The target is a thioredoxin domain-containing protein from Gammaproteobacteria, or possibly one domain of it.

Target sequence: MEALAHDDLHERLARARGVVLLLFTAVGCGVCRQMRAALTQCQALRVIEVDAGLDPALANEFDVFHLPALFVYRDGRYHGPLAVEPLPARIEAGLSALLAAPAQDPP

The site is made mostly of loops, bordered by the ends of helices and a strand. The binder is a nanobody of 121 residues, numbered sequentially along the chain rather than by an antibody scheme.

Starting sequence: QVQLVESGGGLVQAGGSLRLSCAASGFAFSTYNAHWYRQAPGKEREWVAAIDPAGTRTHYADSVKGRFTISRDNAKNTVYLQMNSLKPEDTAVYYCNVNNYDGDGRFTDYWGQGTQVTVSA

A model of the two together, with the target as the first chain:
């Protein structure tokens, strides 16, 4: 994902169709690389990546303290954080659980 | 011990230029993102510019785009802010900030003590 203007993120998420994951990463984060690789093995997912080190205001908005951090959207609605191991089966199971619950107010 | 020391502030007439420096020591500066923030009297601190560890990605607040340039020299452990076409509205204390996430995704940041920039009409 290329650099993303902060003011465009919320509009882009609101208009997106299907499941969209918001992924926070940073340069030098090895576990972020593992999560990125696991996500590419999951089907029908769109990932928007934010560099938390270059955009600390956006990271603070989502209360991001540790990386990687994932947040789930579907059809423009927020479904919460996804805290899972960077393994495709764990990601898919966690997504299913979050998407079975009602949408939430975003952080 | 970790230190960030800003320098290069001062009094300048509108339309003038200043170059701020932030000298880092006590940590692996080249692995950190660097930022400039500023705070004018009676206002909240505002973000000004960012540069990634390699110096290849830069971002700017709309209020400074085209006038300010952030750069870094990792061999000298220093980040710079070149400020051109200065306006009275740029009057503020300018702060250097750096941050890093380690291989396990843990966050660390440091702040300088600030340097005053005053732009007279």
């Amino acid at each position: 994902m290329e650099a993303l203007a902060h003011d465009d993120l919320h509009e882009r998420l609101a208009r997106a169709r299907g499941v969209v994951l918001l992924l926070f990463t940073a340069v030098g984060c090895g576990v972020c690389r593992q999560m990125r690789a696991a996500l590419t093995q999951c089907q029908a997912l769109r990932v928007i990546e934010v560099d938390a080190g270059l955009d600390p205001a956006l990271a603070n908005e989502f209360d991001v303290f540790h990386l990687p951090a994932l947040f789930v959207y579907r059809d423009g609605r927020y479904h919460g954080p996804l805290a899972v191991e960077p393994l495709p089966a764990r990601i898919e199971a966690g997504l299913s659980a979050l998407l079975a619950a009602p949408a939430q107010d975003p952080p | 011990q970790v230190q960030l020391v800003e320098s290069g502030g001062g009094l300048v007439q509108a339309g003038g230029s200043l170059r701020l420096s932030c000298a880092a020591s006590g940590f692996a500066f080249s692995t950190y993102n660097a930022h400039w923030y500023r705070q004018a009297p009676g206002k909240e601190r505002e973000w000004v510019a960012a540069i990634d560890p390699a110096g290849t990605r830069t971002h700017y607040a709309d209020s400074v785009k085209g006038r300010f340039t952030i750069s870094r020299d990792n061999a000298k452990n220093t980040v710079y802010l070149q400020m051109n076409s200065l306006k009275p509205e740029d009057t503020a204390v300018y702060y250097c900030n750096v941050n890093n996430y380690d291989g396990d995704g843990r966050f660390t940041d440091y702040w300088g003590q600030g340097t005053q920039v005053t732009v007279s009409a």

Three stretches of the target form most of the site: Ala26 to Val31, Asp51 to Ala57, and Phe65 to Leu67. The nanobody's CDR1 and CDR2 loops meet the middle stretch, while CDR3 reaches all three. Every structure and every change in binding here comes from prediction, not measurement. Each mutant is built on and compared with the working design, the best so far, which at first is the starting sequence.

Ala50→Leu is worth a look, because it is predicted to impair binding. In the binder's CDR2, Ala50 only grazes target Leu54, and leucine packs against it. Binder Asn33 and Phe107 gain contacts too, but Arg57 loses its salt bridge to target Asp51 and His59 leaves Leu54. The extra bulk probably displaces useful neighbors, so we keep alanine.

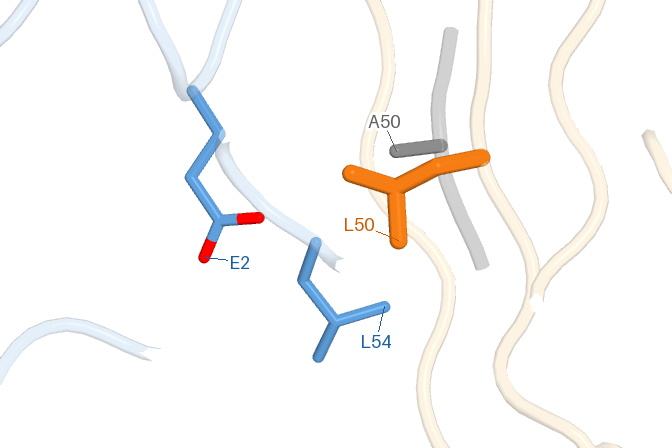
Ala50→Leu near target Glu2 and Leu54, with the old side chain in gray, the new one in orange and target residues in blue. In every panel, a dashed line is a polar contact in that particular model; a bond that most other predictions lack is treated as absent in the text.

For Phe107→Trp, the model expects binding to fall. This CDR3 phenylalanine brushes target Phe65, whereas tryptophan brushes Ala52, Gly53 and Pro56. The larger ring finds no firm packing, though such light contacts do not really explain the loss. Phenylalanine stays.

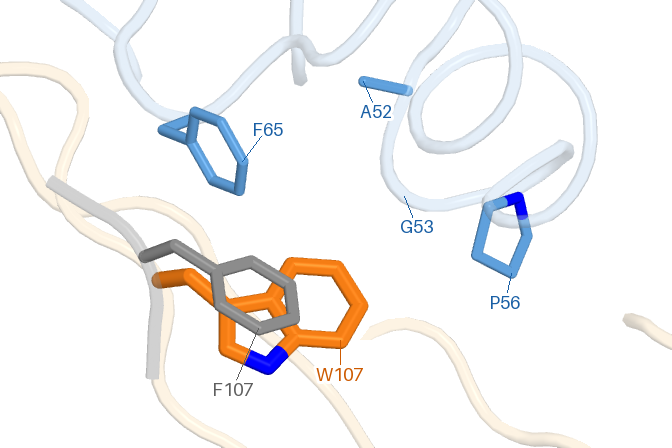
Phe107→Trp with target Ala52, Gly53, Pro56 and Phe65.

Modeling suggests that with Ala50→Thr, Ile51→Val and Gly105→Glu together, the binder loses much of its affinity. The two CDR2 residues originally just skim target Leu54, while Gly105 in CDR3 makes a backbone-to-backbone hydrogen bond with target Leu67. The mutant cannot be placed reliably on the target and is dropped. Crowding at that bond is a plausible cause, but the three effects cannot be separated.

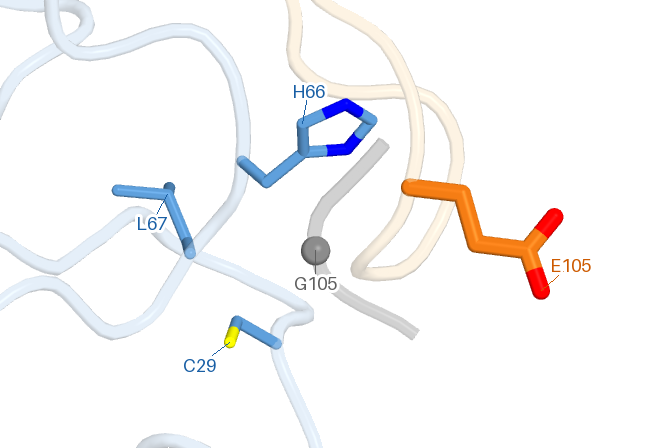
Gly105→Glu with target Cys29, His66 and Leu67.

The combination of Asn33→Ser, Gly105→Asp and Arg106→Ala sharply impairs predicted binding. In the working design, CDR1's Asn33 rests on target Gly53, Gly105 bonds to Leu67, and Arg106 lightly touches His66. No dependable complex emerges, and we discard the mutant. Again glycine has been replaced, and again other mutations may share the blame.

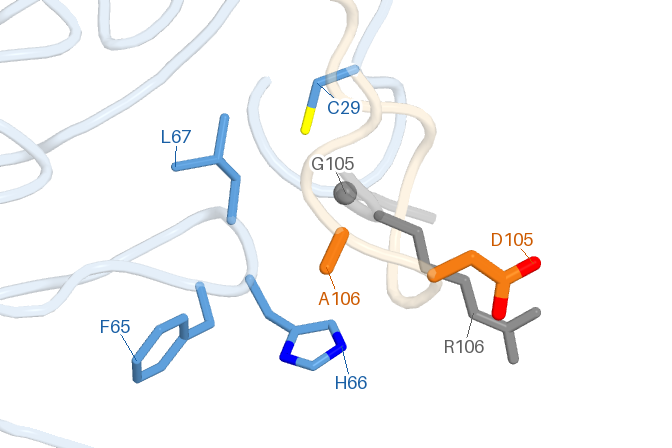
Gly105→Asp and Arg106→Ala, overlaid on the working design's pose, with target Cys29, Phe65, His66 and Leu67.

For Tyr101→Arg, the model expects binding to fall steeply. This CDR3 tyrosine lies against target Ala26, Ala52, Gly53 and Leu67, tying the three stretches together. With arginine, the binder has no convincing position on the target. A flat aromatic ring presumably suits this largely nonpolar surface far better than a flexible, charged chain, and tyrosine stays.

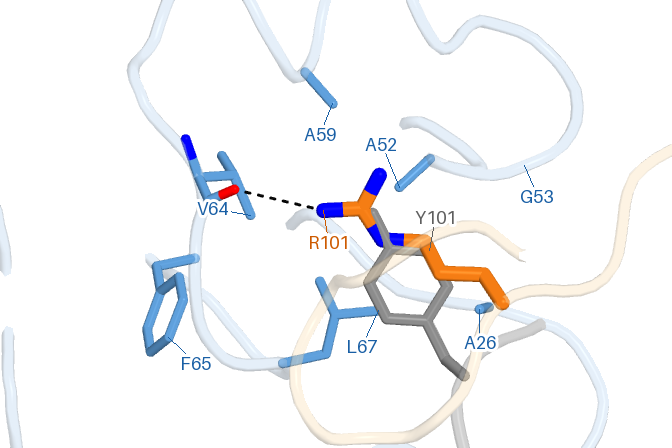
Tyr101→Arg with target Ala26, Ala52, Gly53, Ala59, Val64, Phe65 and Leu67.

Modeling suggests a large loss of affinity with His35→Trp, Asn99→Gln and Gly103→Ile. Binder His35, in CDR1, and Asn99, in CDR3, both hydrogen-bond to the backbone of target Gly53, and His35 also contacts Leu54 and Pro56. Gly103 bonds to the backbones of target Gly30 and Val31. All three replacements are larger and may crowd these close contacts, but the mutant's placement is too uncertain to tell. None is kept.

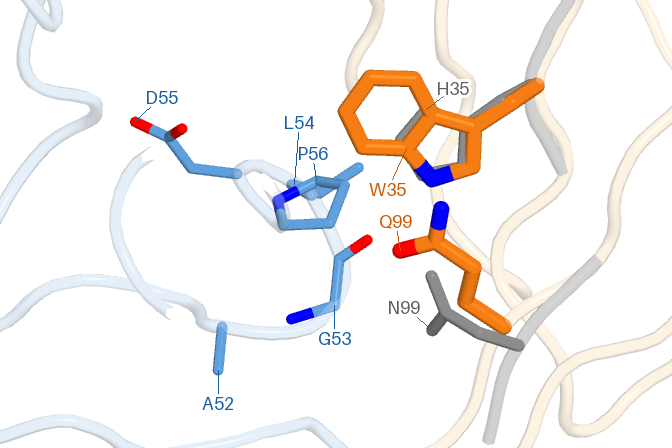
His35→Trp and Asn99→Gln, overlaid on the working design's pose, with target Ala52 through Pro56.

Asp102→Glu deserves attention, because it is predicted to impair binding severely. Both residues carry the same charge, and both only graze target Gly28 and Cys29, so the contacts offer no explanation. Aspartate may help shape CDR3, though that is conjecture. We keep it, noting that a conservative mutation need not be harmless.

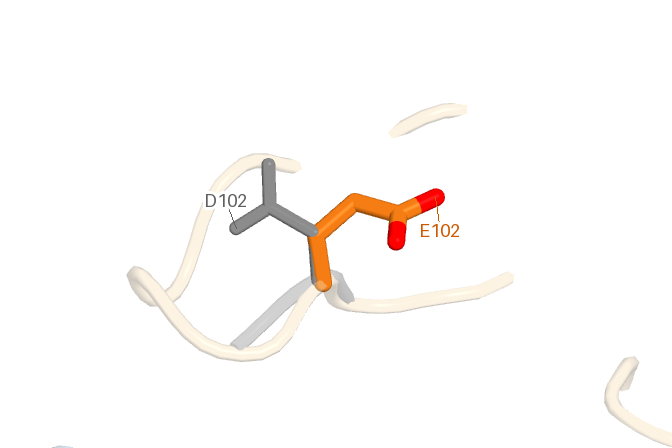
Asp102→Glu, with no target residue close enough to be drawn.

For Asp104→Glu, the model expects binding to hold. Aspartate in this CDR3 position brushes target Val31 and Leu67, while the glutamate's backbone hydrogen-bonds to His66. Binder His59 also picks up target Leu4, and Arg106 settles against His66. These additions bring no clear advantage, so the working design is unchanged.

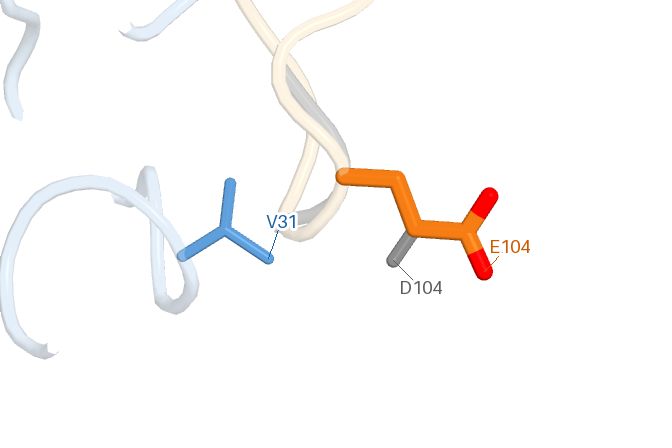
Asp104→Glu with target Val31.

Modeling suggests that the binder loses affinity with Asp104→Glu, Gly105→Leu and Arg106→Asn together. Leu105 lies against target His66 and lacks glycine's bond to Leu67, Glu104 skims Phe65, and Asn106 makes no lasting contact. The binder shifts, gaining some packing elsewhere but losing the backbone bonds from Gly103 to target Gly30 and Val31, and the contact of Tyr101 with Ala52. The new packing seems a poor substitute for those bonds, and the mutant is set aside.

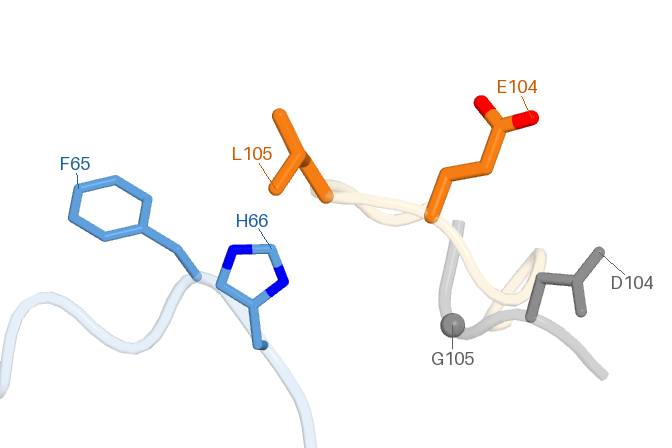
Gly105→Leu and Asp104→Glu with target Phe65 and His66, the old binder overlaid on the new pose.

Arg106→Tyr merits a look, because it is predicted to improve binding. Arginine hardly reaches target His66, whereas tyrosine packs against it. An aromatic ring probably offers the histidine a better surface than a mobile, positively charged chain does. Tyr106 enters the working design.

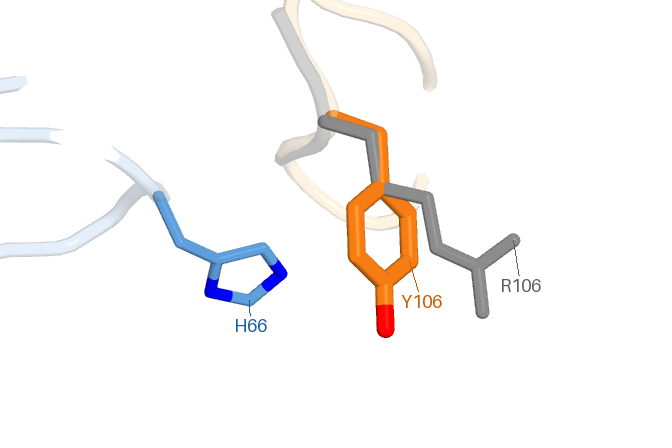
Arg106→Tyr with target His66.

For Gly103→Asp, the model expects binding to rise. The backbone bonds to target Gly30 and Val31 survive, and aspartate adds a hydrogen bond to the backbone of Gly30. These target residues sit at the start of a helix, where exposed backbone NH groups often welcome a negative charge, which may account for the gain. Asp103 is carried forward.

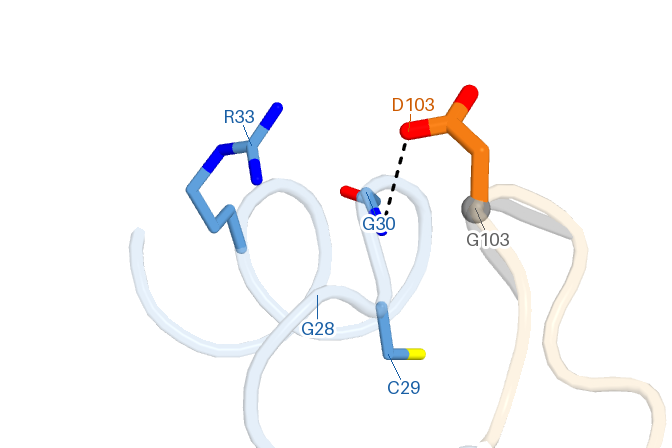
Gly103→Asp with target Gly28, Cys29, Gly30 and Arg33.

Modeling suggests that with Pro53→Ala, His59→Tyr and Gly105→Tyr, affinity drops sharply. In the working design, CDR2's Pro53 rests on target Val27 and His59 on Leu54, while Gly105 bonds to Leu67. The mutant yields no trustworthy complex and is dropped. A bulky residue at 105 is a suspect, but the CDR2 mutations could also contribute.

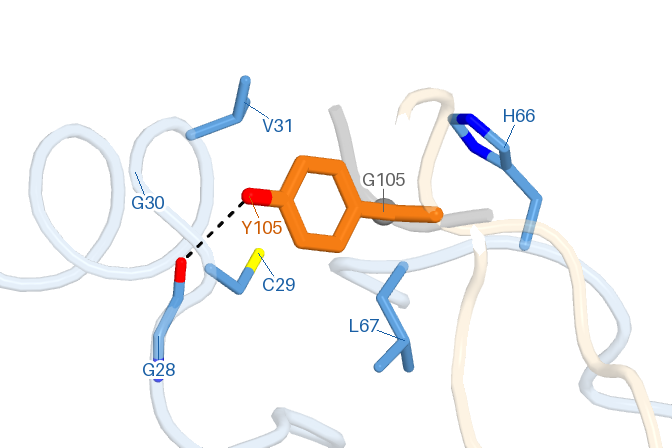
Gly105→Tyr with target Gly28 through Val31, His66 and Leu67.

The CDR2 combination Ile51→Met, Pro53→Tyr and Arg57→Lys impairs predicted binding. Methionine grazes target Leu54 as isoleucine does, and tyrosine takes over proline's contact with Val27. Lysine still lies on Leu54 but makes no salt bridge to Asp51, and binder His59 leaves Leu54 as Asn33 reaches it. The same losses accompany Ala50→Leu, which suggests that they matter, although neither mutant isolates them. We keep the original residues.

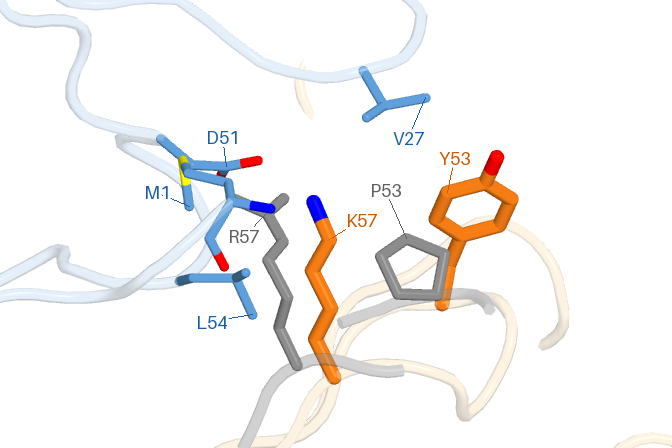
Arg57→Lys and Pro53→Tyr with target Met1, Val27, Asp51 and Leu54.

For Gly105→Pro, the model expects a steep fall in binding. The mutant has no reliable placement, and here the mutation stands alone. Proline lacks a backbone NH and restricts the chain's shape, either of which could spoil the bond to target Leu67. Since every mutant with a side chain here is predicted to bind worse, the loop probably needs glycine's small size or flexibility. Gly105 stays.

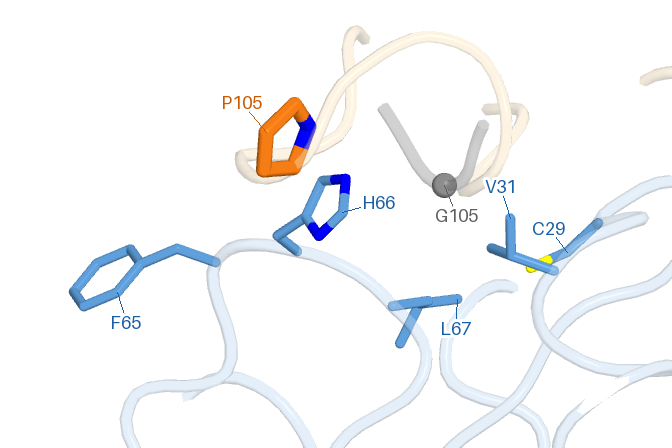
Gly105→Pro, overlaid on the working design's pose, with target Cys29, Val31, Phe65, His66 and Leu67.

Modeling suggests that the binder gains affinity with Asn99→Thr, Asn100→Arg and Phe107→Pro, all in CDR3. Threonine gives up asparagine's hydrogen bond and packing with target Gly53, and position 100 has no steady contact before or after. Proline packs against target Phe65, where Phe107 by now has no lasting contact.

Elsewhere, the binder's framework Trp47 settles onto target Pro56 and Ala57, and His59 hydrogen-bonds to Asp55, while binder His35 leaves Leu54 and Pro53 leaves Val27. A reshaped CDR3 may let the nanobody seat itself better, but no single mutation can take the credit. All three join the working design.

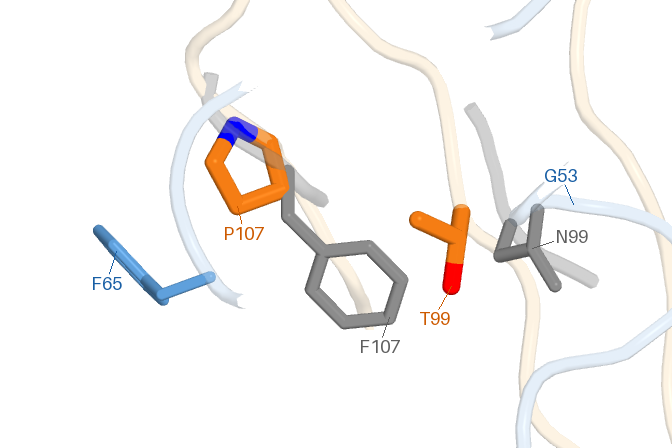
Asn99→Thr and Phe107→Pro with target Gly53 and Phe65.

Asp103→Glu is instructive, because it hardly moves predicted binding. The backbone bonds to target Gly30 and Val31 remain, but the longer side chain trades the extra hydrogen bond to Gly30 for a salt bridge with target Arg33. The two interactions appear to be worth about the same, and aspartate stays.

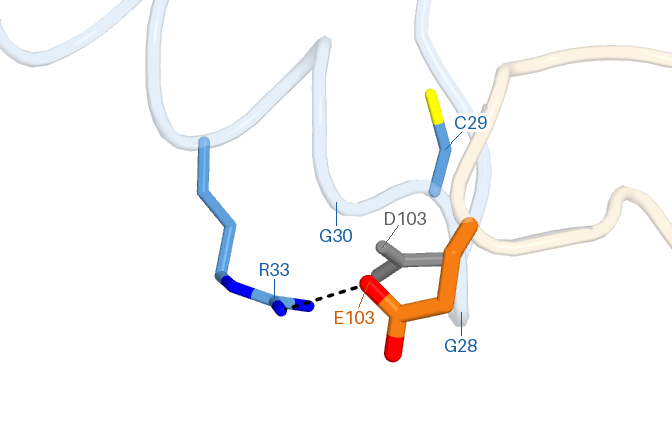
Asp103→Glu with target Gly28, Cys29, Gly30 and Arg33.

For Asp104→Gly, the model expects binding to hold. In the current working design, the backbone of Asp104 hydrogen-bonds to target His66, whereas glycine only brushes Val31 and Leu67. Together with the glutamate mutant, this suggests that neither the side chain nor that bond matters much. We retain Asp104.

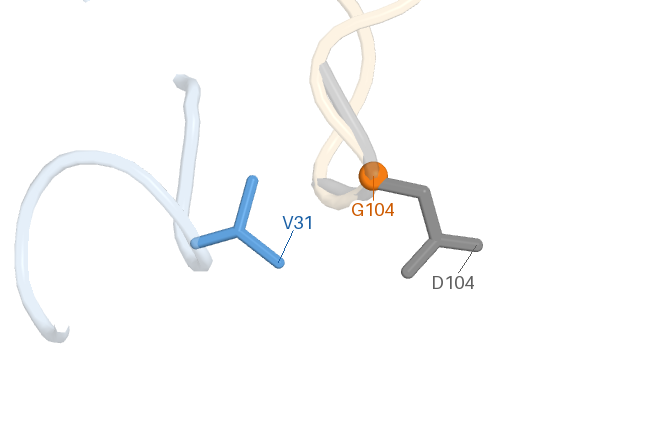
Asp104→Gly with target Val31.

Modeling suggests that with Tyr106→Asn, the binder retains its affinity. Tyrosine now packs against target Phe65 and His66. Asparagine hydrogen-bonds to His66 instead, and binder Asp104 loses its own bond to that residue. Evidently a short polar partner can serve the histidine about as well as a ring. With no clear gain, tyrosine stays.

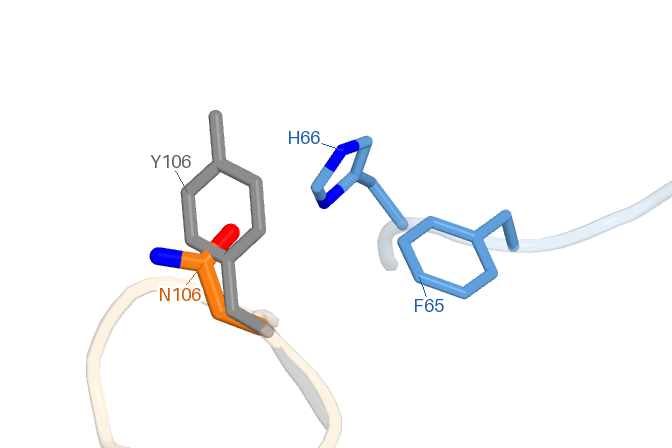
Tyr106→Asn with target Phe65 and His66.

The best design overall carries Asn99→Thr, Asn100→Arg, Gly103→Asp, Arg106→Tyr and Phe107→Pro. It is predicted to bind far better than the starting nanobody, and its interface is modeled with confidence.

Final sequence: QVQLVESGGGLVQAGGSLRLSCAASGFAFSTYNAHWYRQAPGKEREWVAAIDPAGTRTHYADSVKGRFTISRDNAKNTVYLQMNSLKPEDTAVYYCNVTRYDDDGYPTDYWGQGTQVTVSA

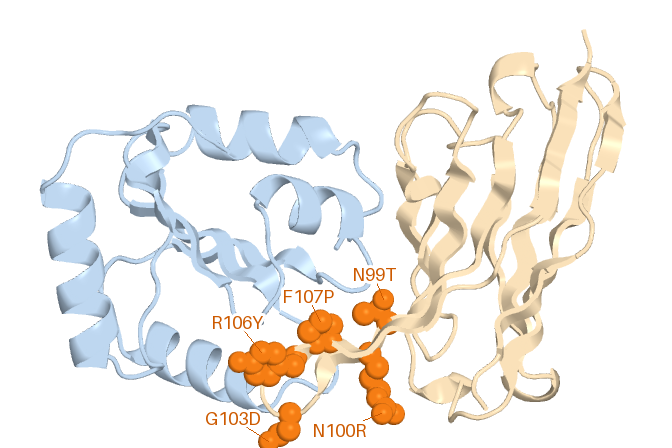
The final complex, with the target in pale blue, the binder in pale orange and side chains that differ from the start as orange spheres.

For this target, the predictions favor a CDR3 that combines aromatic packing with close backbone contact. Binder Tyr101 covers target Ala26, Ala52 and Leu67, and Gly105 bonds to the backbone of Leu67. An acidic residue at 103 suits the helix start at Gly30 and Val31. Tyrosine or asparagine at 106 serves His66, and position 104 tolerates aspartate, glutamate or glycine. Pro107, against target Phe65, is supported only as a set with Thr99 and Arg100.

Around the target's middle stretch, the predictions favor a small residue at binder position 50 beside Leu54, and Arg57 paired with Asp51. His35, His59 and Trp47 complete the modeled interface at Gly53, Asp55, Pro56 and Ala57, though their separate contributions are untested, as is the effect of binder Asp62 lying near the like-charged target Asp7. The predictions argue against replacing Gly105, putting arginine at 101, lengthening Asp102, or adding bulk at 50 or 107.